# Side-chain choices for a minibinder against PRVXT_000759

The target is PRVXT_000759, a UPF0342 protein from Proteinivoraceae. Its binding site is almost entirely helical, with phenylalanine and methionine side chains set among many lysines and glutamines.

Target sequence: MNVYDYAHKLVKAFKESDDYQQYKEVSEKIKSDSSSVKMLKDFRKKNFELQKLQMQGKEPSQEQMEQIQKLFETISLNKDIETFLMLEQRIGQTMSDIQKIIGDGIKLEFNPLEEEDASSQ

Starting binder, 64 residues with three helices: SEEAKQRIISIQDQKYDALDSDDDDADERLGALILELRFAATSAIENGDDAEKIKSIFPQFFPQ

Predicted complex (target, then binder):
């Protein structure tokens, strides 16, 4: 069994996990409610903008922070959205753990021969 | 690094545009951009960028 066969088995195991199954199920519930979809989209847009500002080294205004906090409080009253966000976070952790396992286990030598310019410039 | 920073900022702009779009393929495009961002953030940390800053900005990629 080669590396690509194991990669496909990894994806299969991921998709068969309880967290992924529940994530898909709650995603369908949210998609069926246009109010929940709009609320989640508004929340995500605000978060993307905040993350961009932080990457630029800029601080969000107090008004922006208050808008995000109020929207988050409103979302927390919706149990399906709350469950969706929790499951998304768990799935994200699993993906990060897998990336770490691969990165830690398969370190290619980028120095001293071909790697000195990898990302230092 | 500035290159990693600009890469991440560019992806954020594309994510906002995809989410603001009502096209049928917007969800698929957003999913691809989120994966691309996850790789860009992880790569930036591995290449020596400030891990605590990046993790604080994108906690959904680095949950506790």
């Amino acid at each position: 069994m080669n590396v690509y066969d194991y990669a496909h088995k990894l994806v299969k195991a991921f998709k068969e996990s309880d967290d992924y199954q529940q994530y898909k199920e709650v995603s369908e519930k949210i998609k069926s409610d246009s109010s929940s979809v709009k609320m989640l989209k508004d929340f995500r847009k605000k978060n993307f903008e905040l993350q961009k500002l932080q990457m630029q080294g800029k601080e969000p205004s107090q008004e922006q922070m208050e808008q995000i906090q109020k929207l988050f409080e409103t979302i927390s009253l919706n149990k399906d959205i709350e469950t969706f966000l929790m499951l998304e976070q768990r799935i994200g952790q699993t993906m990060s753990d897998i990336q770490k396992i691969i990165g830690d286990g398969i370190k290619l030598e980028f120095n001293p021969l071909e790697e000195e310019d990898a990302s230092s410039q | 690094s500035e290159e990693a920073k600009q890469r991440i900022i560019s992806i954020q702009d594309q994510k906002y545009d995809a989410l603001d779009s009502d096209d049928d393929d917007a969800d698929e495009r957003l999913g691809a951009l989120i994966l691309e961002l996850r790789f860009a953030a992880t790569s930036a940390i591995e290449n020596g960028d400030d891990a605590e800053k990046i993790k604080s900005i994108f906690p959904q990629f680095f949950p506790q």

Every structure here is a computed model, and every binding outcome is a prediction rather than a measurement. Each trial makes substitutions in the best binder so far, called the parent sequence, and is judged against it. Substitutions carry forward only where stated.

## Helix 1 and the target surface around F48

Trial 1. Binder Q12, in helix 1, hydrogen-bonds to target Q51 and to the backbone of target F48. What does Q12Y do?

Result: It is predicted to impair binding. The variant has no reliable bound pose, so its contacts are unknown. A rigid tyrosine ring probably cannot reproduce the hydrogen bonds of the glutamine amide in the same space.

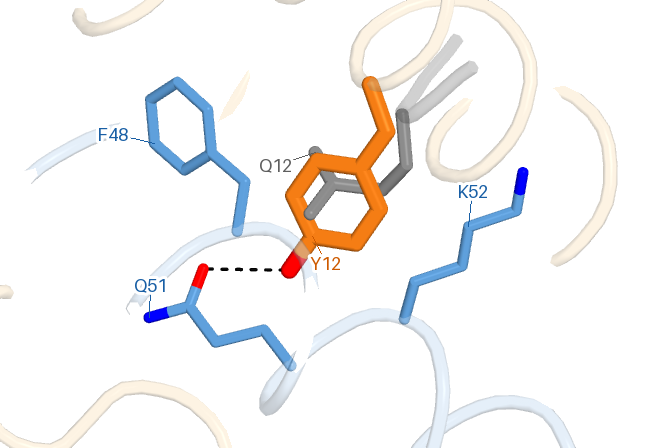
Q12Y near target F48, Q51 and K52, with the old side chain gray, the new one orange and target residues blue. Dashes in these pictures mark polar contacts in a single prediction; only those that persist from model to model count as bonds in the text.

Trial 2. One helical turn along, binder Y16 rests against target K45. How does Y16L fare?

Result: Computed binding goes up sharply, and Y16L enters the parent sequence. Leucine touches target K45, F48 and E49. Binder Q12 also settles against target F48 and K52, and binder R38 gains a hydrogen bond to the backbone of target Q89, although binder P63 leaves target Q93. The smaller side chain probably fits better between the phenylalanine ring and the carbon stems of the charged residues, letting the helices sit closer.

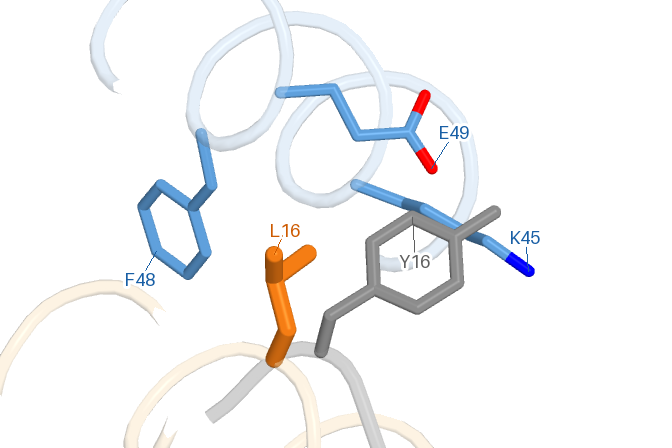
Y16L beside target K45, F48 and E49.

## Helix 3 and the terminal loop

Trial 3. Binder K53, in helix 3, only grazes target Q54, M55 and G57. In the following loop, binder Q60 hydrogen-bonds through its backbone to target Q89. What follows from K53R + Q60F?

Result: The pair is predicted to improve binding, and both substitutions are kept. Arginine hydrogen-bonds to the backbone of target Q54, while phenylalanine preserves the main-chain bond to target Q89. Arginine's longer reach or the added nonpolar surface could be responsible, and this trial cannot separate them.

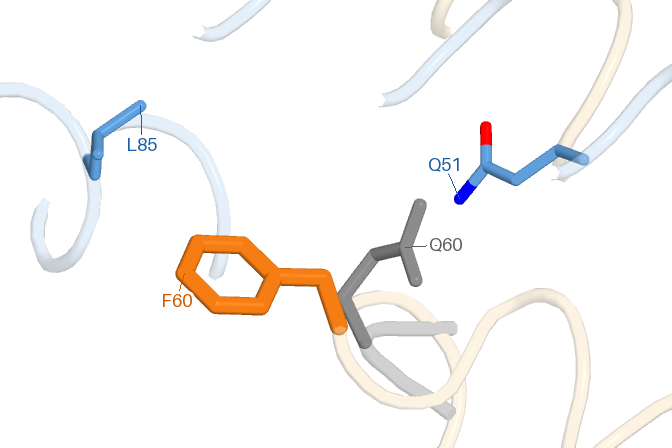
Q60F with target Q51 and L85.

Trial 4. Binder K15, in helix 1, lies against target F48, and binder F58, in the loop, against target Q51 and M55. What is the effect of K15A + F58L?

Result: Computed binding goes down. Alanine still touches target F48, but leucine keeps only target Q51. Binder Q12 loses its hydrogen bonds and its packing against target F48. Binder D27 gains a salt bridge to target K41, and binder I34 and L37 meet target F48. The smaller side chains seem to let the binder shift into a less favorable position.

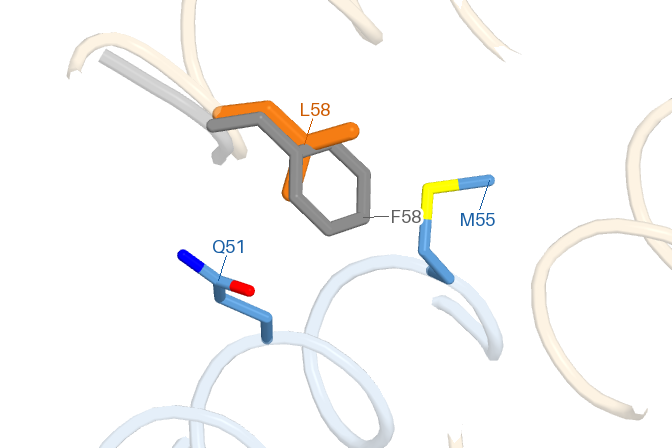
F58L beside target Q51 and M55.

## Helix 2 and the aromatic contacts across the interface

Trial 5. Binder F39, in helix 2, covers target M95, S96 and Q99. What happens with F39T?

Result: The substitution is predicted to destabilize the complex. Threonine hydrogen-bonds to target Q99, but the ring's packing is gone, as is the contact of binder P63 with target Q89. An exposed hydrogen bond competes with water and probably cannot repay the loss of a broad contact surface.

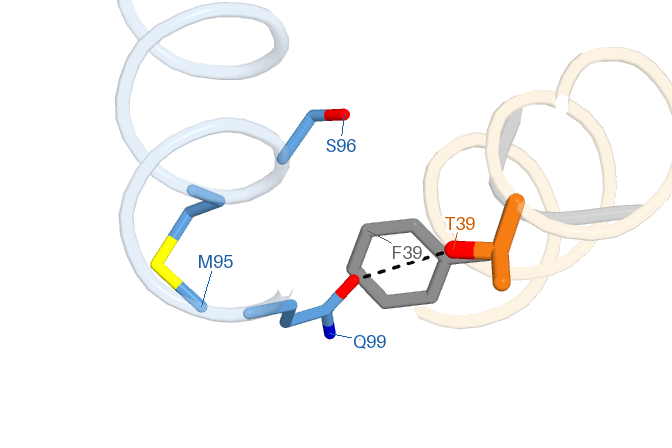
F39T facing target M95, S96 and Q99.

Trial 6. The backbone of binder F60 bonds to target Q89, while binder F61 just brushes target Q89 and Q93. How does F60M + F61V compare?

Result: The pair is predicted to be harmless but brings no gain, so the parent sequence stays. Methionine rests against target Q89 without the backbone bond, and valine only skims target Q93. Position 61 appears peripheral, and a flexible nonpolar chain may stand in for the ring at 60.

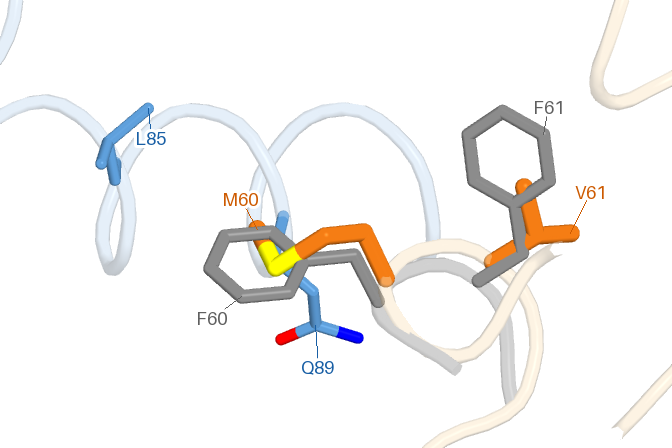
F60M + F61V near target L85 and Q89.

Trial 7. In helix 1, binder I8 contacts target M55, and binder L16 sits among target K45, F48 and E49. What does I8V + L16F do?

Result: It is predicted to impair binding severely, and no dependable pose emerges. Given the earlier gain from replacing tyrosine, an aromatic ring at 16 may be too bulky. Shortening residue 8 could also contribute.

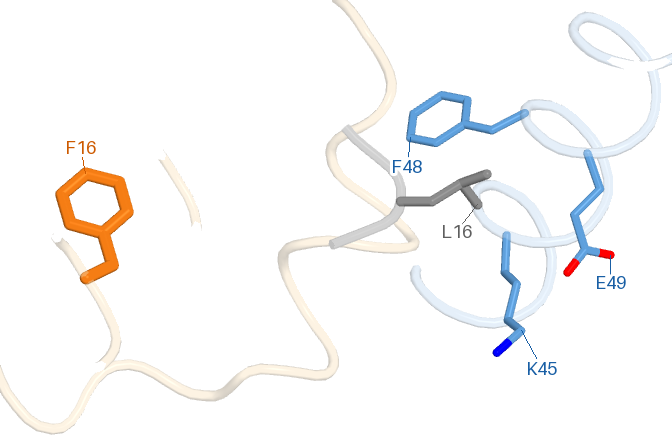
L16F laid onto the parent's pose, with target K45, F48 and E49.

Trial 8. Binder L35, in helix 2, touches target M95, and binder F60 makes its backbone bond to target Q89. What comes of L35M + F60I?

Result: The combination is predicted to be harmful. Methionine reaches target G92 as well as M95, and isoleucine keeps the backbone bond while also leaning on target Q89. These added contacts do not explain the decline.

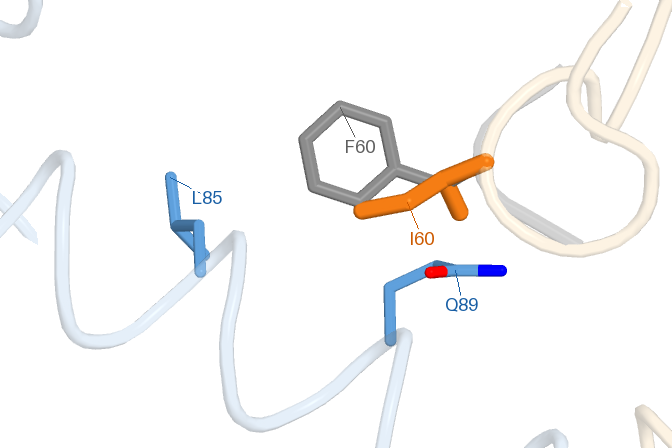
F60I beside target L85 and Q89.

Trial 9. The ring of binder F58 lies against target Q51 and M55. How does the complex respond to F58T?

Result: Computed binding goes down steeply, and the binder can no longer be placed with confidence. Methionine is a good partner for an aromatic ring, and a short, polar threonine probably cannot cover the same patch.

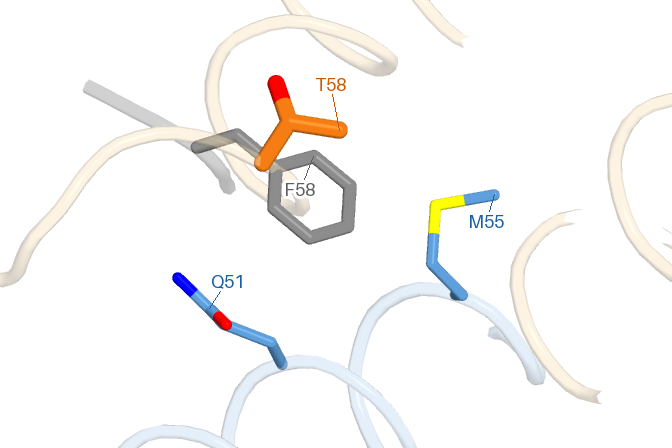
F58T overlaid on the parent's pose, with target Q51 and M55.

## The rim of the interface

Trial 10. At opposite ends of helix 2, binder D27 and E46 make only glancing contact with target K31 and K100, respectively. What is expected of D27Y + E46W?

Result: The pair is predicted to destabilize the complex greatly, leaving no trustworthy pose. Such light contacts do not account for so large a loss. The acids may attract the target's lysines from a distance, or the large rings may disturb the binder's fold or approach.

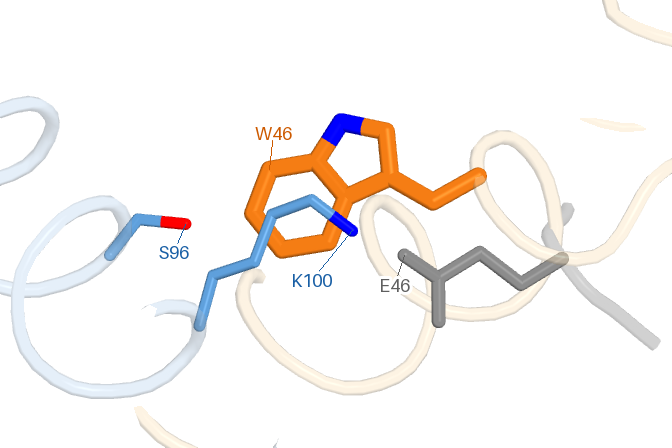
E46W laid onto the parent's pose, near target S96 and K100.

Trial 11. Binder K5, early in helix 1, lies along target M55 and Q56, and binder R53 bonds to the backbone of target Q54. What does K5R + R53H change?

Result: Computed binding stays about level, and the pair is not adopted. The new arginine touches target M55 and hydrogen-bonds to its backbone, while histidine scarcely reaches target Q54. A bond gained at one position may offset a bond lost at the other.

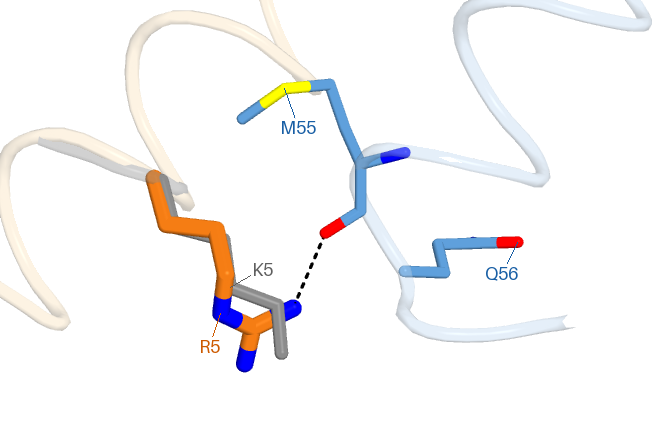
K5R beside target M55 and Q56.

Trial 12. Binder F39 spans target M95, S96 and Q99. How does F39W fare?

Result: It is predicted to be harmless, with no advantage, so phenylalanine stays. Tryptophan contacts only target Q99. Set beside the threonine variant, this suggests that a large aromatic surface matters more here than the exact residues it touches.

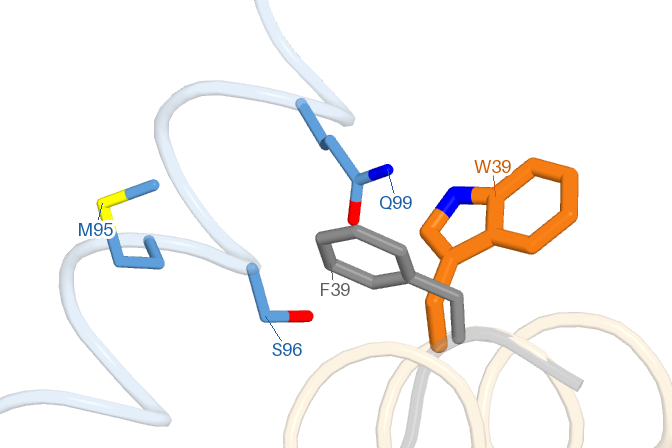
F39W facing target M95, S96 and Q99.

## The stretch along target F48, Q51 and M55

Trial 13. Binder Q12 hydrogen-bonds to target Q51 and the target F48 backbone, and nestles against target F48 and K52. Binder F61 grazes target Q89 and Q93. What happens with Q12N + F61E?

Result: The pair is predicted to be very harmful. Asparagine retains only the bond to the target F48 backbone, and glutamate hardly touches target Q51 and Q93. Binder K15 picks up a hydrogen bond to target Q51, but binder I9 loses target K52 and Q56. An amide one carbon shorter probably cannot bridge both partners, though the new charge at 61 may share the blame.

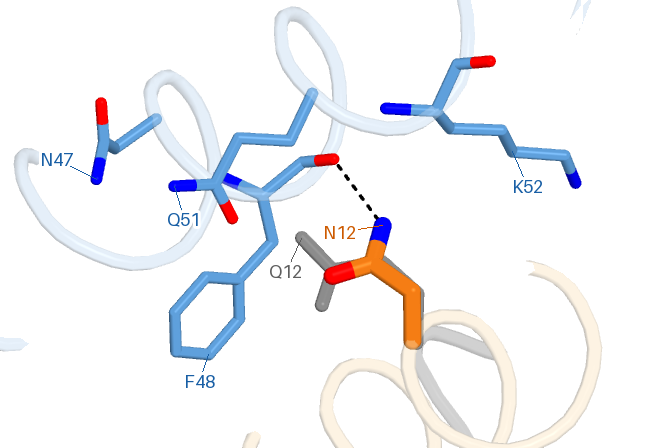
Q12N among target N47, F48, Q51 and K52.

Trial 14. Binder L19, late in helix 1, fits among target K41, R44, K45 and F48, while binder D27 lightly touches target K31. What is the effect of L19Y + D27L?

Result: Computed binding goes far down, with no reliable pose to inspect. Tyrosine may overcrowd the space that leucine fills. This is also another steep loss involving removal of binder D27, but neither trial isolates that acid.

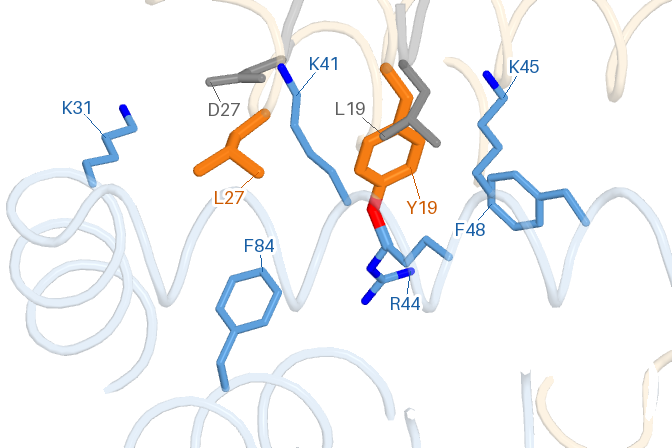
L19Y + D27L laid onto the parent's pose, with target K31, K41, R44, K45, F48 and F84.

Trial 15. Binder Q12 links target Q51 and the target F48 backbone through hydrogen bonds, and the backbone of binder F60 bonds to target Q89. What does Q12L + F60M do?

Result: It is predicted to impair binding greatly. Leucine touches target Q51 and K52 without hydrogen bonds, and methionine only skims target Q51 and Q89. Binder L30 loses target F48, binder F39 loses target M95, and binder R38 loses its bond to the target Q89 backbone. Since F60M is tolerated alongside F61V, the missing amide at 12 is the likelier cause. Its bonds may align the whole binder.

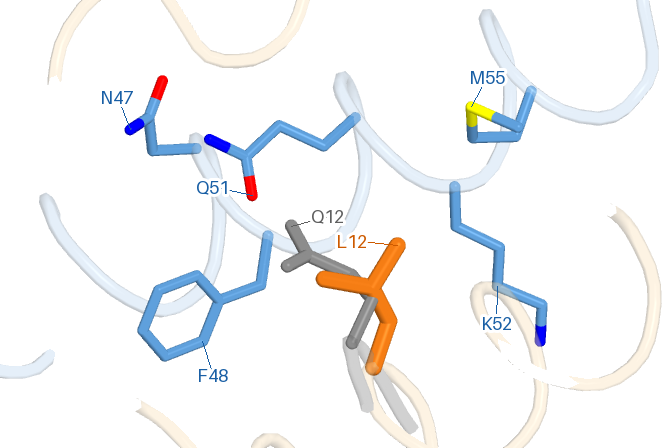
Q12L among target N47, F48, Q51, K52 and M55.

Trial 16. Binder F58 covers target Q51 and M55. What does F58L do by itself?

Result: It is predicted to destabilize the complex severely, and the bound pose becomes uncertain. Nonpolar character alone seems insufficient, pointing to a need for the ring's size and flat shape. The loss is milder when K15A accompanies it in trial 4, perhaps because that variant finds a shifted fit.

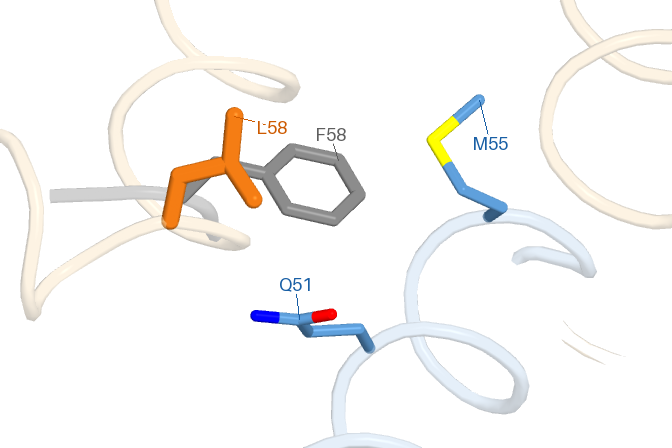
F58L overlaid on the parent's pose, beside target Q51 and M55.

Trial 17. Binder L30, in helix 2, touches target F48. Binder I57, in helix 3, sits against target Q51, Q54 and M55, with a backbone hydrogen bond to that Q51. How does L30I + I57K compare?

Result: The pair is predicted to be highly harmful, and no convincing pose is found. Lysine probably brings a charge into a snug contact where it must shed water. Isoleucine's different branching at 30 may add to the cost.

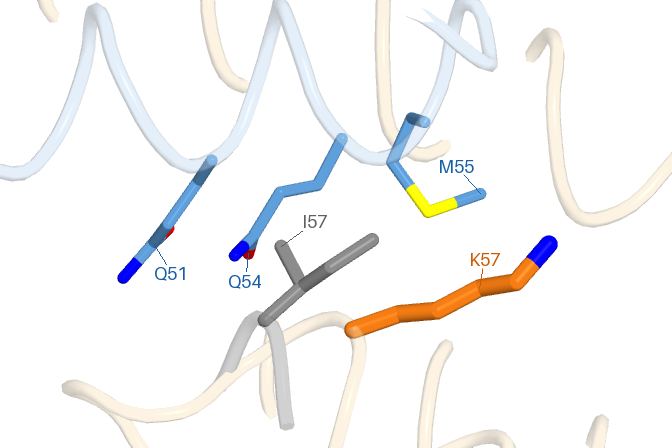
I57K laid onto the parent's pose, with target Q51, Q54 and M55.

## Contacts toward the binder's two ends

Trial 18. Binder K5 rests on target M55 and Q56, while binder D13, also in helix 1, lies against target K52 and forms a salt bridge with it. What follows from K5R + D13Q?

Result: The pair is predicted to stabilize the complex and joins the parent sequence. Arginine hydrogen-bonds to the backbone of target M55, glutamine hydrogen-bonds to target K52, and the backbone of binder L19 gains a bond to target K41. Exposed salt bridges often contribute little, so a neutral partner may serve the lysine adequately. Unlike in trial 11, binder R53 is retained, so either new substitution could supply the gain.

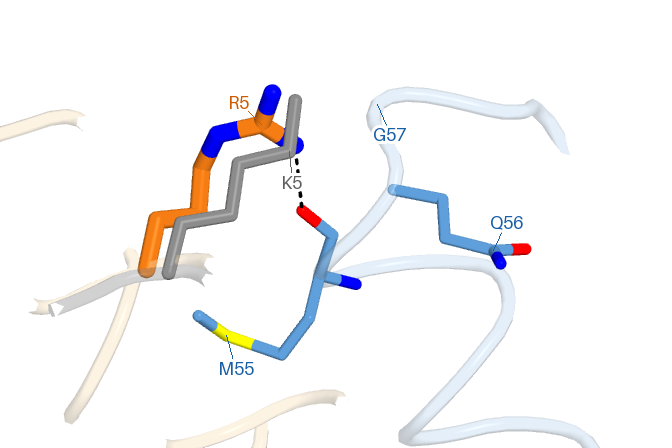
K5R near target M55, Q56 and G57.

Trial 19. In this parent sequence, binder F60 touches target F72 and keeps its backbone bond to target Q89. What happens with F60Q?

Result: Computed binding goes down, so phenylalanine stays. Glutamine preserves the backbone bond but loses target F72. This single substitution isolates position 60 and suggests that its nonpolar side chain adds something beyond the main-chain bond.

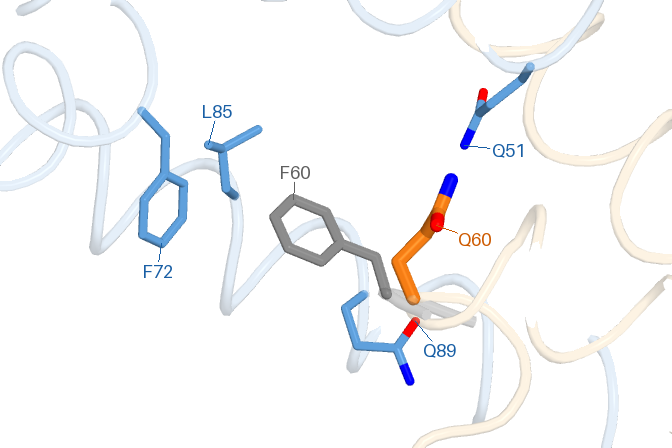
F60Q with target Q51, F72, L85 and Q89.

## The interface as a whole

The best design carries K5R + D13Q + Y16L + K53R + Q60F. It is predicted to bind far better than the starting binder, and its interface is modeled with confidence.

Final sequence: SEEARQRIISIQQQKLDALDSDDDDADERLGALILELRFAATSAIENGDDAERIKSIFPFFFPQ

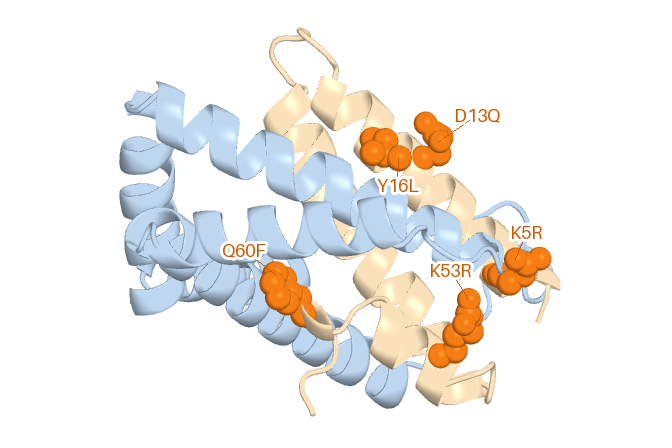
The final complex, with the target pale blue, the binder pale orange and side chains that differ from the start as orange spheres.

The predictions favor a binder that fits closely along the target helix bearing F48, Q51 and M55. Three binder positions have the clearest support: glutamine at 12 to bridge target Q51 and the F48 backbone, leucine at 16 to fit among target K45, F48 and E49, and phenylalanine at 58 to cover target Q51 and M55. Binder I8, L19, L30 and I57 extend this nonpolar surface, though the evidence for each comes from paired substitutions.

Around that center, the predictions favor an aromatic ring at binder position 39 and phenylalanine at 60, where methionine may also serve. Arginines at 5 and 53 reach the target backbone, and glutamine at 13 partners target K52, each adopted as part of a pair. The predictions disfavor shortening or replacing the amide at 12, an aromatic ring at 16, and smaller side chains at 39 or 58. Less certainly, they also argue against extra bulk at 19, a charge at 57, and trading the rim acids at 27 and 46 for large nonpolar residues.